Designing an antibody Fv against ferrous iron transport protein A

The target was ferrous iron transport protein A from Acidimicrobiales, a small protein associated with bacterial iron uptake. The site spanned a stretch of helix and the neighboring strands and loops.

Target sequence: MPLSDVAVGTTAVVRAVTPTDNRLEVRLEHVGFIPGTTVTVERRAPLGDPTVYVLRGYRLGLRRESARLIEVEVVETATSGPKGAHR

Starting Fv: VH: QVQLQQPGAELVKPGASVKVSCKASGYSITDGESYWVKQRPGQGLEWIGRIFAPLGIINYNQKFKGKATLTVDKSSSTAYMQLSSLTSEDSAVYYCAIEYYPSYKQYEYWGQGTSVTVSS VL: DIVMTQSQKFMSTSVGDRVSVTCKASQNVYFDLAWYQQKPGQSPKALIYSATNRQSGVPDRFTGSGSGTDFTLTISNVQSEDLAEYFCQQDYDEVSTFGAGTKLELK

Folding the sequences together gives this model.
């Protein structure tokens, strides 16, 4: 499923990133969205976009246009995260 | 290919500071993560901190806050770790490592280490 | 901090055997687990990232498995050059941590 459709508080694992003509996927690759990377959906901005994701111990805001390119598999639904989940 | 060059040894006096360099060749230090590891003789590996240059993120192990300061220099493709207020407990080998993600795979390379000796 | 436990400090094996090095995390780190090899007098070499993915140039006899809190590095068809110390590392948390290491001895 696209990362953009994953609910807040859910943890997922990256499976693929969809190529585009404008090379948005290259930026996603560069920041570490690769197969096997764990991603947690931390929060959405008040207007519903962007969404803040946690991966590799850091936070990254992505707009829906970027997040929808990231194909993930959900591994845990909305629960209390590890220590770094609210950093 | 990608290589990380560190000075082999640094001999320093107690209370001084030392700045250990880690020069990346075949790779720009601004394209991924660089991190530092301490290893005392016969001991395991101790993570010091990282810089994730694409996002400008710096994280430290709490044990090394105030001891270690990490920087990168884009123009020379060099990462630096400064250790301050040196004591004999700081005598160790210090490794730099880099991590980056070409073609959706993770690549990781390590320097050969810098032996820091704090003489009493 | 997340504590990484490698319960076996030493393991003995013979050339051609299969050996498994284990690592347990004090909390769920999902798939954010790496394995490293360190030979005497050398820097660590990365073997496995994201629990199961081999680094480029790492022989197929090295296999990572597990997720969550329990992880295994399996070396099939052990070779003499595999005599080394093996470390696990979690990179899930803001502060990364290593296991204490497992020394593989050939005998």
């Amino acid at each position: 499923m696209p990362l953009s459709d994953v609910a807040v508080g859910t943890t997922a694992v990256v499976r693929a990133v969809t190529p585009t003509d404008n090379r948005l996927e290259v930026r996603l690759e560069h920041v570490g969205f690769i197969p096997g990377t764990t991603v947690t959906v931390e929060r959405r901005a008040p207007l519903g976009d962007p969404t803040v994701y946690v991966l590799r111990g850091y936070r990254l805001g992505l707009r829906r246009e970027s997040a929808r390119l990231i194909e993930v598999e959900v591994v845990e639904t909305a629960t209390s995260g590890p220590k770094g989940a609210h950093r | 290919q990608v290589q990380l060059q560190q000075p082999g040894a640094e001999l320093v006096k107690p209370g001084a500071s030392v700045k250990v360099s880690c020069k990346a060749s075949g790779y720009s230090i601004t394209d991924g993560e660089s991190y530092w590891v301490k290893q005392r003789p016969g001991q395991g590996l101790e993570w010091i901190g990282r810089i994730f240059a694409p996002l400008g993120i710096i994280n430290y192990n709490q044990k090394f806050k105030g001891k270690a300061t990490l920087t990168v220099d884009k123009s020379s493709s060099t990462a630096y770790m400064q250790l301050s207020s040196l004591t004999s407990e700081d005598s160790a080998v210090y490794y730099c490592a880099i991590e980056y993600y070409p073609s959706y795979k993770q690549y990781e390379y390590w320097g050969q280490g810098t032996s820091v000796t704090v003489s009493s | 901090d997340i504590v990484m436990t490698q319960s076996q400090k030493f393991m003995s094996t013979s050339v051609g055997d299969r050996v498994s090095v284990t690592c347990k995390a004090s909390q769920n780190v999902y798939f954010d687990l790496a394995w490293y090899q360190q030979k005497p007098g050398q820097s660590p070499k990365a073997l496995i990232y994201s629990a199961t993915n081999r680094q480029s140039g790492v022989p197929d006899r090295f296999t990572g498995s597990g997720s969550g809190t329990d992880f295994t590095l399996t070396i099939s068809n052990v070779q003499s050059e595999d005599l080394a110390e093996y470390f696990c590392q979690q990179d899930y948390d803001e502060v990364s941590t290593f296991g204490a290491g497992t020394k593989l001895e050939l005998k």

Numbering runs sequentially along each chain. Binder residues are labeled VH or VL, and unlabeled ones belong to the target. Nothing here was measured: the structures were modelled, and every effect on binding was judged from the predicted interface.

Initially, VH covered the helix at Glu29 to Val31 and the loop and strand from Arg56 to Leu60, while VL reached across Thr38 toward Glu76.

1. VH N59G with VH Y101D was predicted to bind far more weakly, and both were dropped. The mutant could not be placed reliably on the target. VH Asn59 had only grazed Gly57, but VH Tyr101 in CDR-H3 had rested against Glu29, Gly32, Ile34 and Arg56. Replacing that ring with a short acid near Glu29 was the likelier problem, though the mutations were not separated.

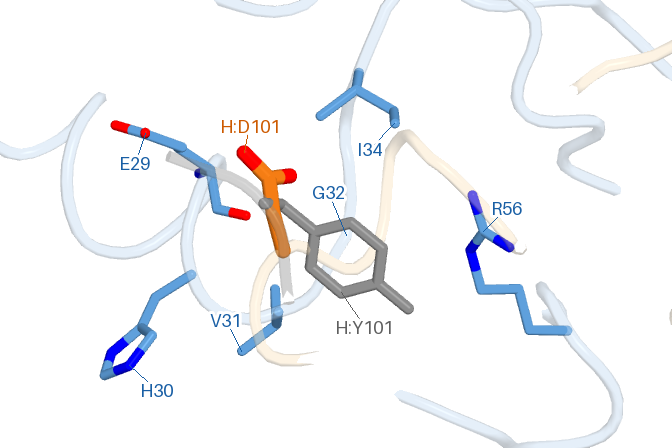
VH Y101D, overlaid on the earlier design's pose near Glu29, Ile34 and Arg56, with the old side chain gray, the new one orange and target residues blue. In every panel, a dashed line is a polar contact in that particular model; the discussion ignores those that don't recur across predictions.

2. VH P54F with VH E99I was expected to be a much stronger binder and became the best design so far. In CDR-H2, VH Phe54 settled against Val31, which the proline had only skimmed. In CDR-H3, VH Ile99 replaced a salt bridge to Arg56 with nonpolar contact, and VH Glu33 formed a bridge instead, while VH Tyr101 stopped leaning on Arg56. Extra hydrophobic contact or less crowding of acids around the arginine may have helped.

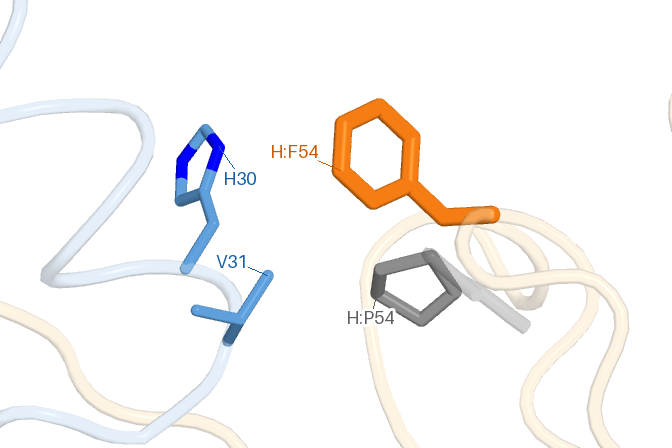
VH P54F beside His30 and Val31.

3. VH L55F with VH Y104H was computed to be strongly unfavorable and was discarded. VH Phe55 kept Val31 but exchanged Tyr58 for Leu60. VH His104 held on to Glu29, losing the tyrosine's contacts with Val17 and Ile34 and its hydrogen bond to the Glu25 backbone. VH Phe54 also left Val31, and VH Ser103 lost its backbone bond to Glu29, suggesting that both loops sat less well.

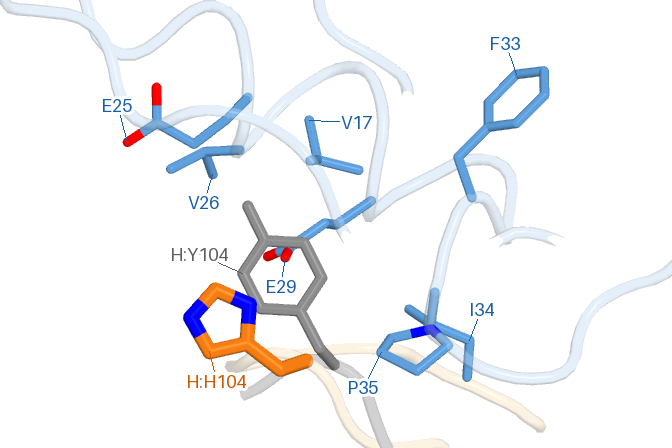
VH Y104H with Val17, Glu25, Glu29 and Ile34.

4. VH F52I with VH P102R was predicted to bind more tightly, and both mutations joined the best design so far. VH Ile52 stayed against Tyr58 but gave up Val31. VH Arg102 hydrogen-bonded to Glu29 through its backbone, plausibly because it had the amide hydrogen that proline lacks. The gain, which could have come from either mutation, survived the loss of hydrogen bonds from VH Tyr104 to Glu25 and VH Gln106 to Arg56.

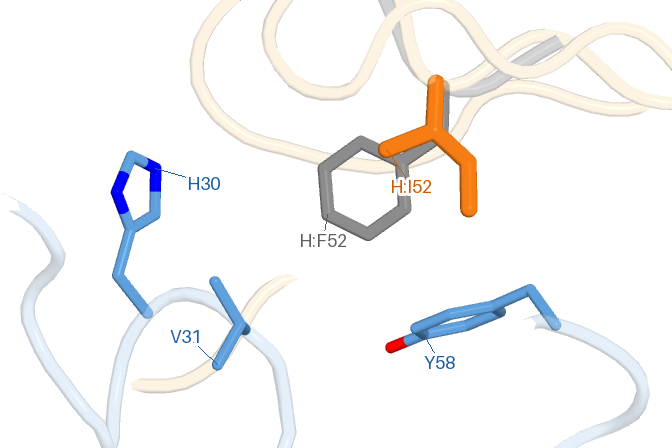
VH F52I near His30, Val31 and Tyr58.

5. VL D93S with VL S96T left predicted binding about the same and was not kept. Both lay in CDR-L3. Serine at VL 93 only brushed Arg56 and Gly57, as aspartate had, and neither residue at VL 96 engaged the target consistently, so little was at stake.

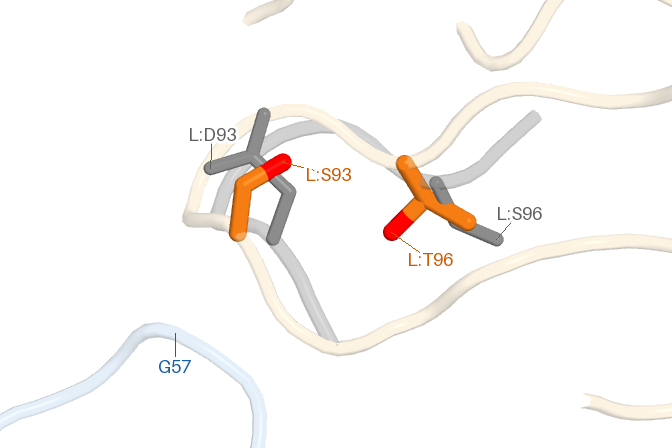
VL D93S and VL S96T, shown with Gly57.

6. VH Q106R with VL E94T was computed to be neutral and was set aside. VL Thr94 turned a glancing contact with Gly57 into a hydrogen bond to its backbone. VH Arg106, replacing a glutamine that grazed Ile34, brought positive charge close to Arg56, so the effects may have cancelled. At Thr38, a backbone bond from VL Phe31 appeared as the bond from VL Asp32 disappeared.

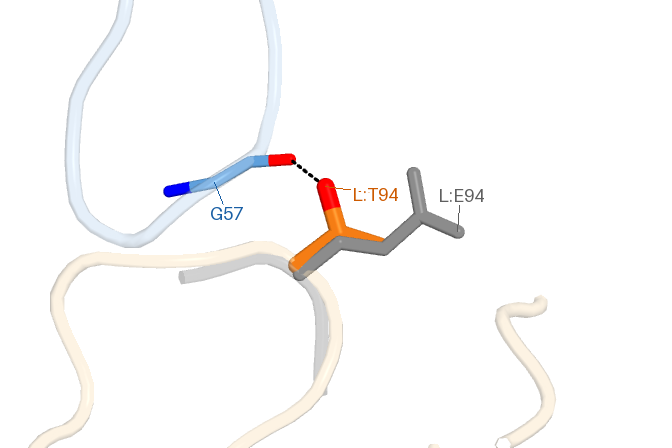
VL E94T next to Gly57.

7. VH F54G with VH Y101H was expected to bind about as well, and the best design so far stood. Glycine lost the phenylalanine's contacts with His30 and Val31. VH His101 still covered Glu29, Gly32 and Ile34, without the tyrosine's hydrogen bond to Arg56. A smaller ring apparently sufficed there. VH Phe54 also looked dispensable, although new contacts from VL Asp91 to Arg56 and Gly57 may have compensated.

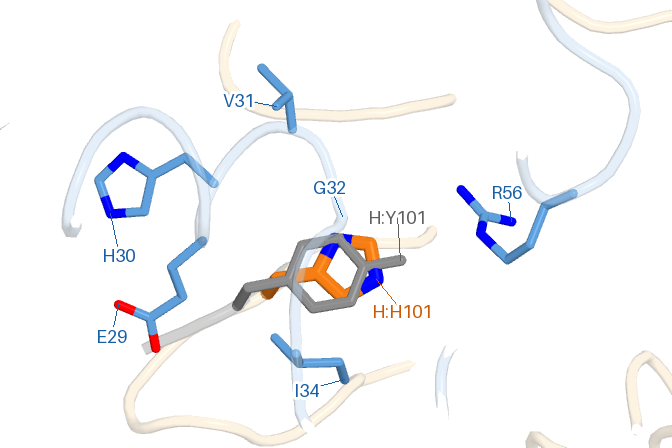
VH Y101H among Glu29, Gly32, Ile34 and Arg56.

8. VH I99Q with VH Y104R made no clear difference to predicted binding, and neither was retained. VH Gln99 hydrogen-bonded to Arg56, which the isoleucine by then only skirted. VH Arg104 lost the tyrosine's contacts with Val17 and Glu29 but kept Pro35 and made a backbone bond to Glu29. The position evidently did not require a ring, and arginine's long side chain may have been an adequate substitute.

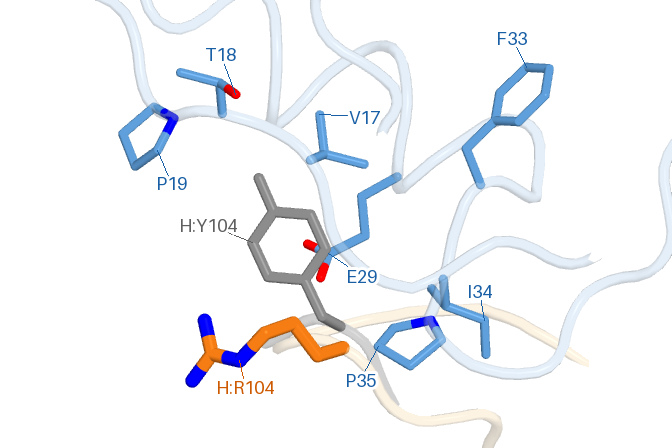
VH Y104R with Val17, Glu29 and Pro35.

9. VH R50M with VH I99E was expected to be a much weaker binder and was rejected. No dependable binding arrangement emerged. VH Arg50 in CDR-H2 had hydrogen-bonded to the Arg56 backbone despite their like charges, a bond methionine's side chain could not donate. Restoring VH Glu99 while removing that positive charge may also have left too many acids together. Since the starting design had accommodated VH Glu99, suspicion fell on VH R50M or the combination.

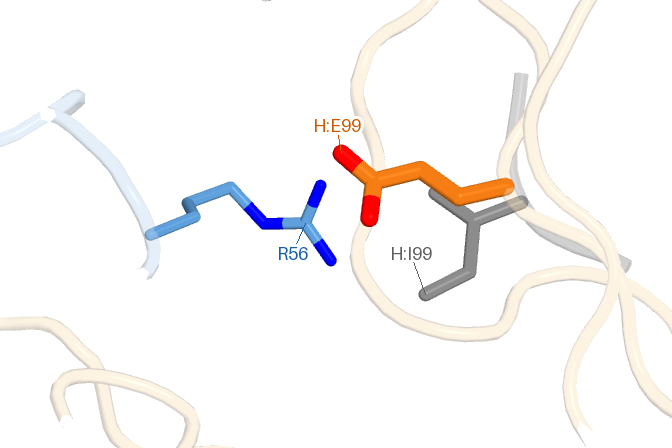
VH I99E near Arg56, superimposed on the earlier design's pose.

10. VL N28F with VL Y30N was computed to be unfavorable, so both CDR-L1 mutations were dropped. VL Phe28 stayed at the fringe of Glu76, like the asparagine before it. VL Tyr30 had spanned Thr11, Thr38, Val75 and Glu76, hydrogen-bonding to the last. VL Asn30 kept the threonines and bonded to Thr38, but lost Val75 and Glu76. Its shorter reach probably contributed.

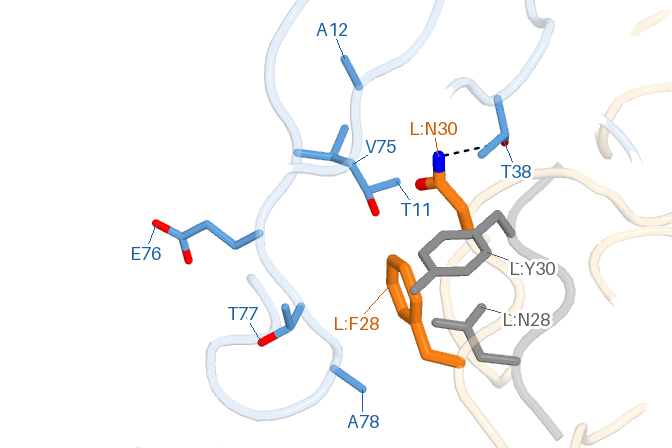
VL Y30N and VL N28F near Thr11, Thr38, Val75 and Glu76.

11. VH I52L with VL D91F was predicted to bind about equally and was not adopted. Leucine met Tyr58 just as isoleucine had. VL Phe91 lay against Arg56 in place of the aspartate's salt bridge, and VH Gln106 regained its hydrogen bond to that residue. Aromatic rings can pair well with arginine, which may have offset the lost charge.

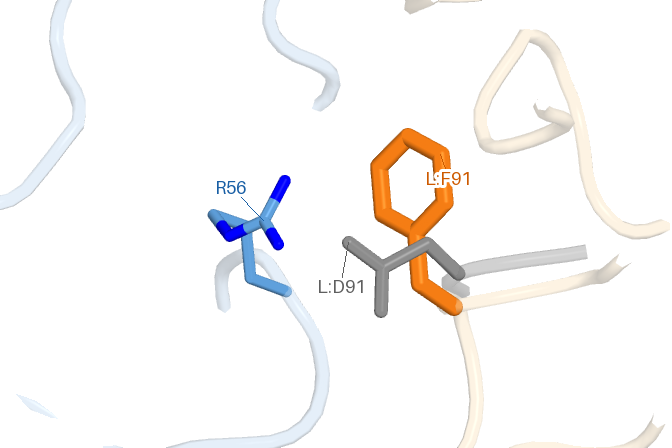
VL D91F beside Arg56.

12. VH E33W with VL D32A was predicted to bind more weakly and was discarded. In CDR-H1, VH Trp33 lay against Arg56 and Tyr58 but forfeited the glutamate's salt bridge. VL Ala32 lost the hydrogen bond to Thr38, and new bonds elsewhere did not make up the deficit. That Thr38 bond had also vanished in neutral mutants 6 and 7, making VH E33W the likelier cause.

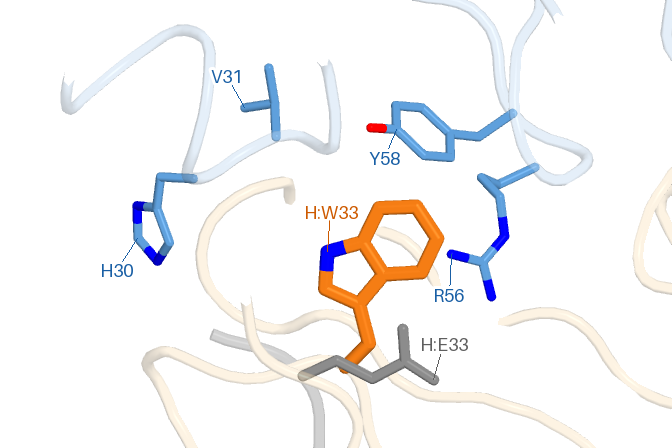
VH E33W with Arg56 and Tyr58.

13. VH D31S with VH F54L was computed to be neither favorable nor unfavorable, and was not carried forward. VH Ser31 lacked the aspartate's backbone hydrogen bond to His30. VH Leu54 merely grazed His30, whereas phenylalanine had covered both it and Val31. These contacts with the helix seemed to contribute little.

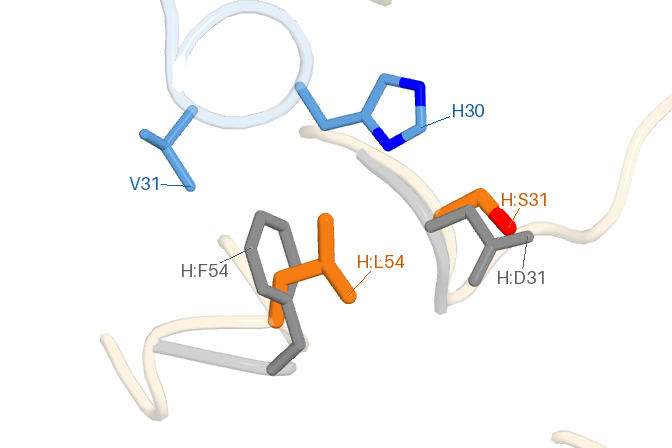
VH F54L and VH D31S near His30 and Val31.

14. VH F54I with VL D91P was expected to be a comparable binder, leaving the best design so far in place. VH Ile54 made only slight contact with His30 and Val31, and VH Asp31 lost its bond to His30. VL Pro91 gave up the salt bridge and just brushed Arg56 and Gly57. With VH Glu33 still paired to Arg56, a second acid was apparently optional.

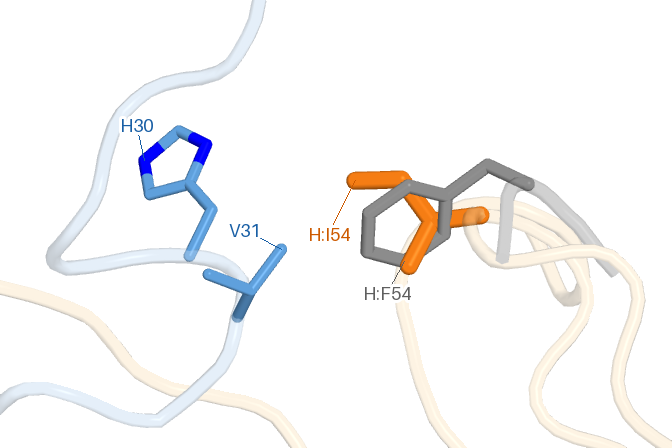
VH F54I alongside His30 and Val31.

15. VH D31A with VL Y30R showed little change in predicted binding and was not kept. VH Ala31 lost the bond to His30. VL Arg30 gave up Thr11 and Val75 but stayed against Thr38 and formed a salt bridge with Glu76. Unlike asparagine, it reached that acid, which may explain why it was tolerated.

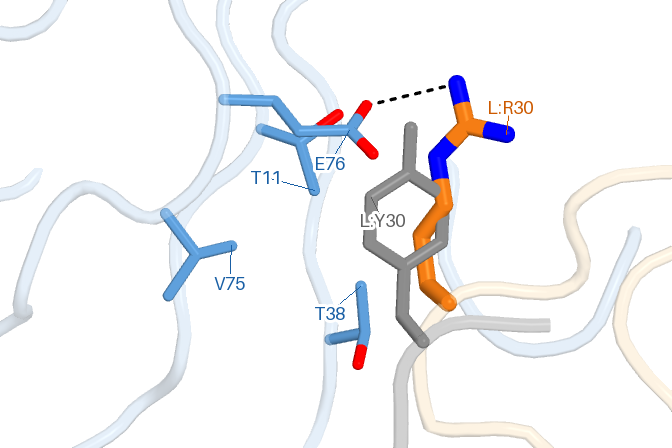
VL Y30R with Thr11, Thr38, Val75 and Glu76.

The best design overall was mutant 4, carrying VH F52I, P54F, E99I and P102R with VL unchanged. It was predicted to bind far more tightly than the starting Fv, with a confidently modelled interface.

Final Fv: VH: QVQLQQPGAELVKPGASVKVSCKASGYSITDGESYWVKQRPGQGLEWIGRIIAFLGIINYNQKFKGKATLTVDKSSSTAYMQLSSLTSEDSAVYYCAIIYYRSYKQYEYWGQGTSVTVSS VL: DIVMTQSQKFMSTSVGDRVSVTCKASQNVYFDLAWYQQKPGQSPKALIYSATNRQSGVPDRFTGSGSGTDFTLTISNVQSEDLAEYFCQQDYDEVSTFGAGTKLELK

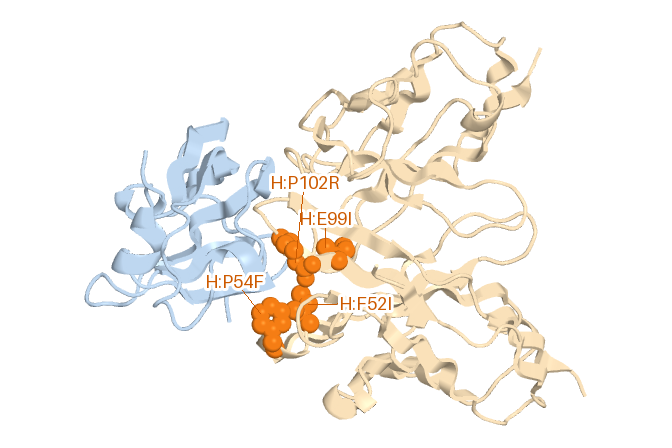
The final complex, with the target pale blue, the binder pale orange and side chains that differ from the start as orange spheres.

Because mutations came in pairs, preferences at single positions remained inferences. Around Arg56, the predictions favored an acid at VH 33, arginine at VH 50 to bond with the target backbone, and an uncharged residue at VH 99. Along Glu29 to Ile34, they favored a ring at VH 101, backbone hydrogen bonding from VH 102 and 103, and tyrosine or arginine at VH 104. Tyr58 suited aliphatic side chains at VH 52, 55 and 57, while Thr38 and Glu76 suited a long hydrogen-bond donor at VL 30. VH 31, VH 54 and VL 91 were forgiving.

The changes to avoid, on these predictions, were an acid at VH 101, removing VH Arg50 or VH Glu33, shortening VL 30 to asparagine, and combining VH Phe55 with VH His104.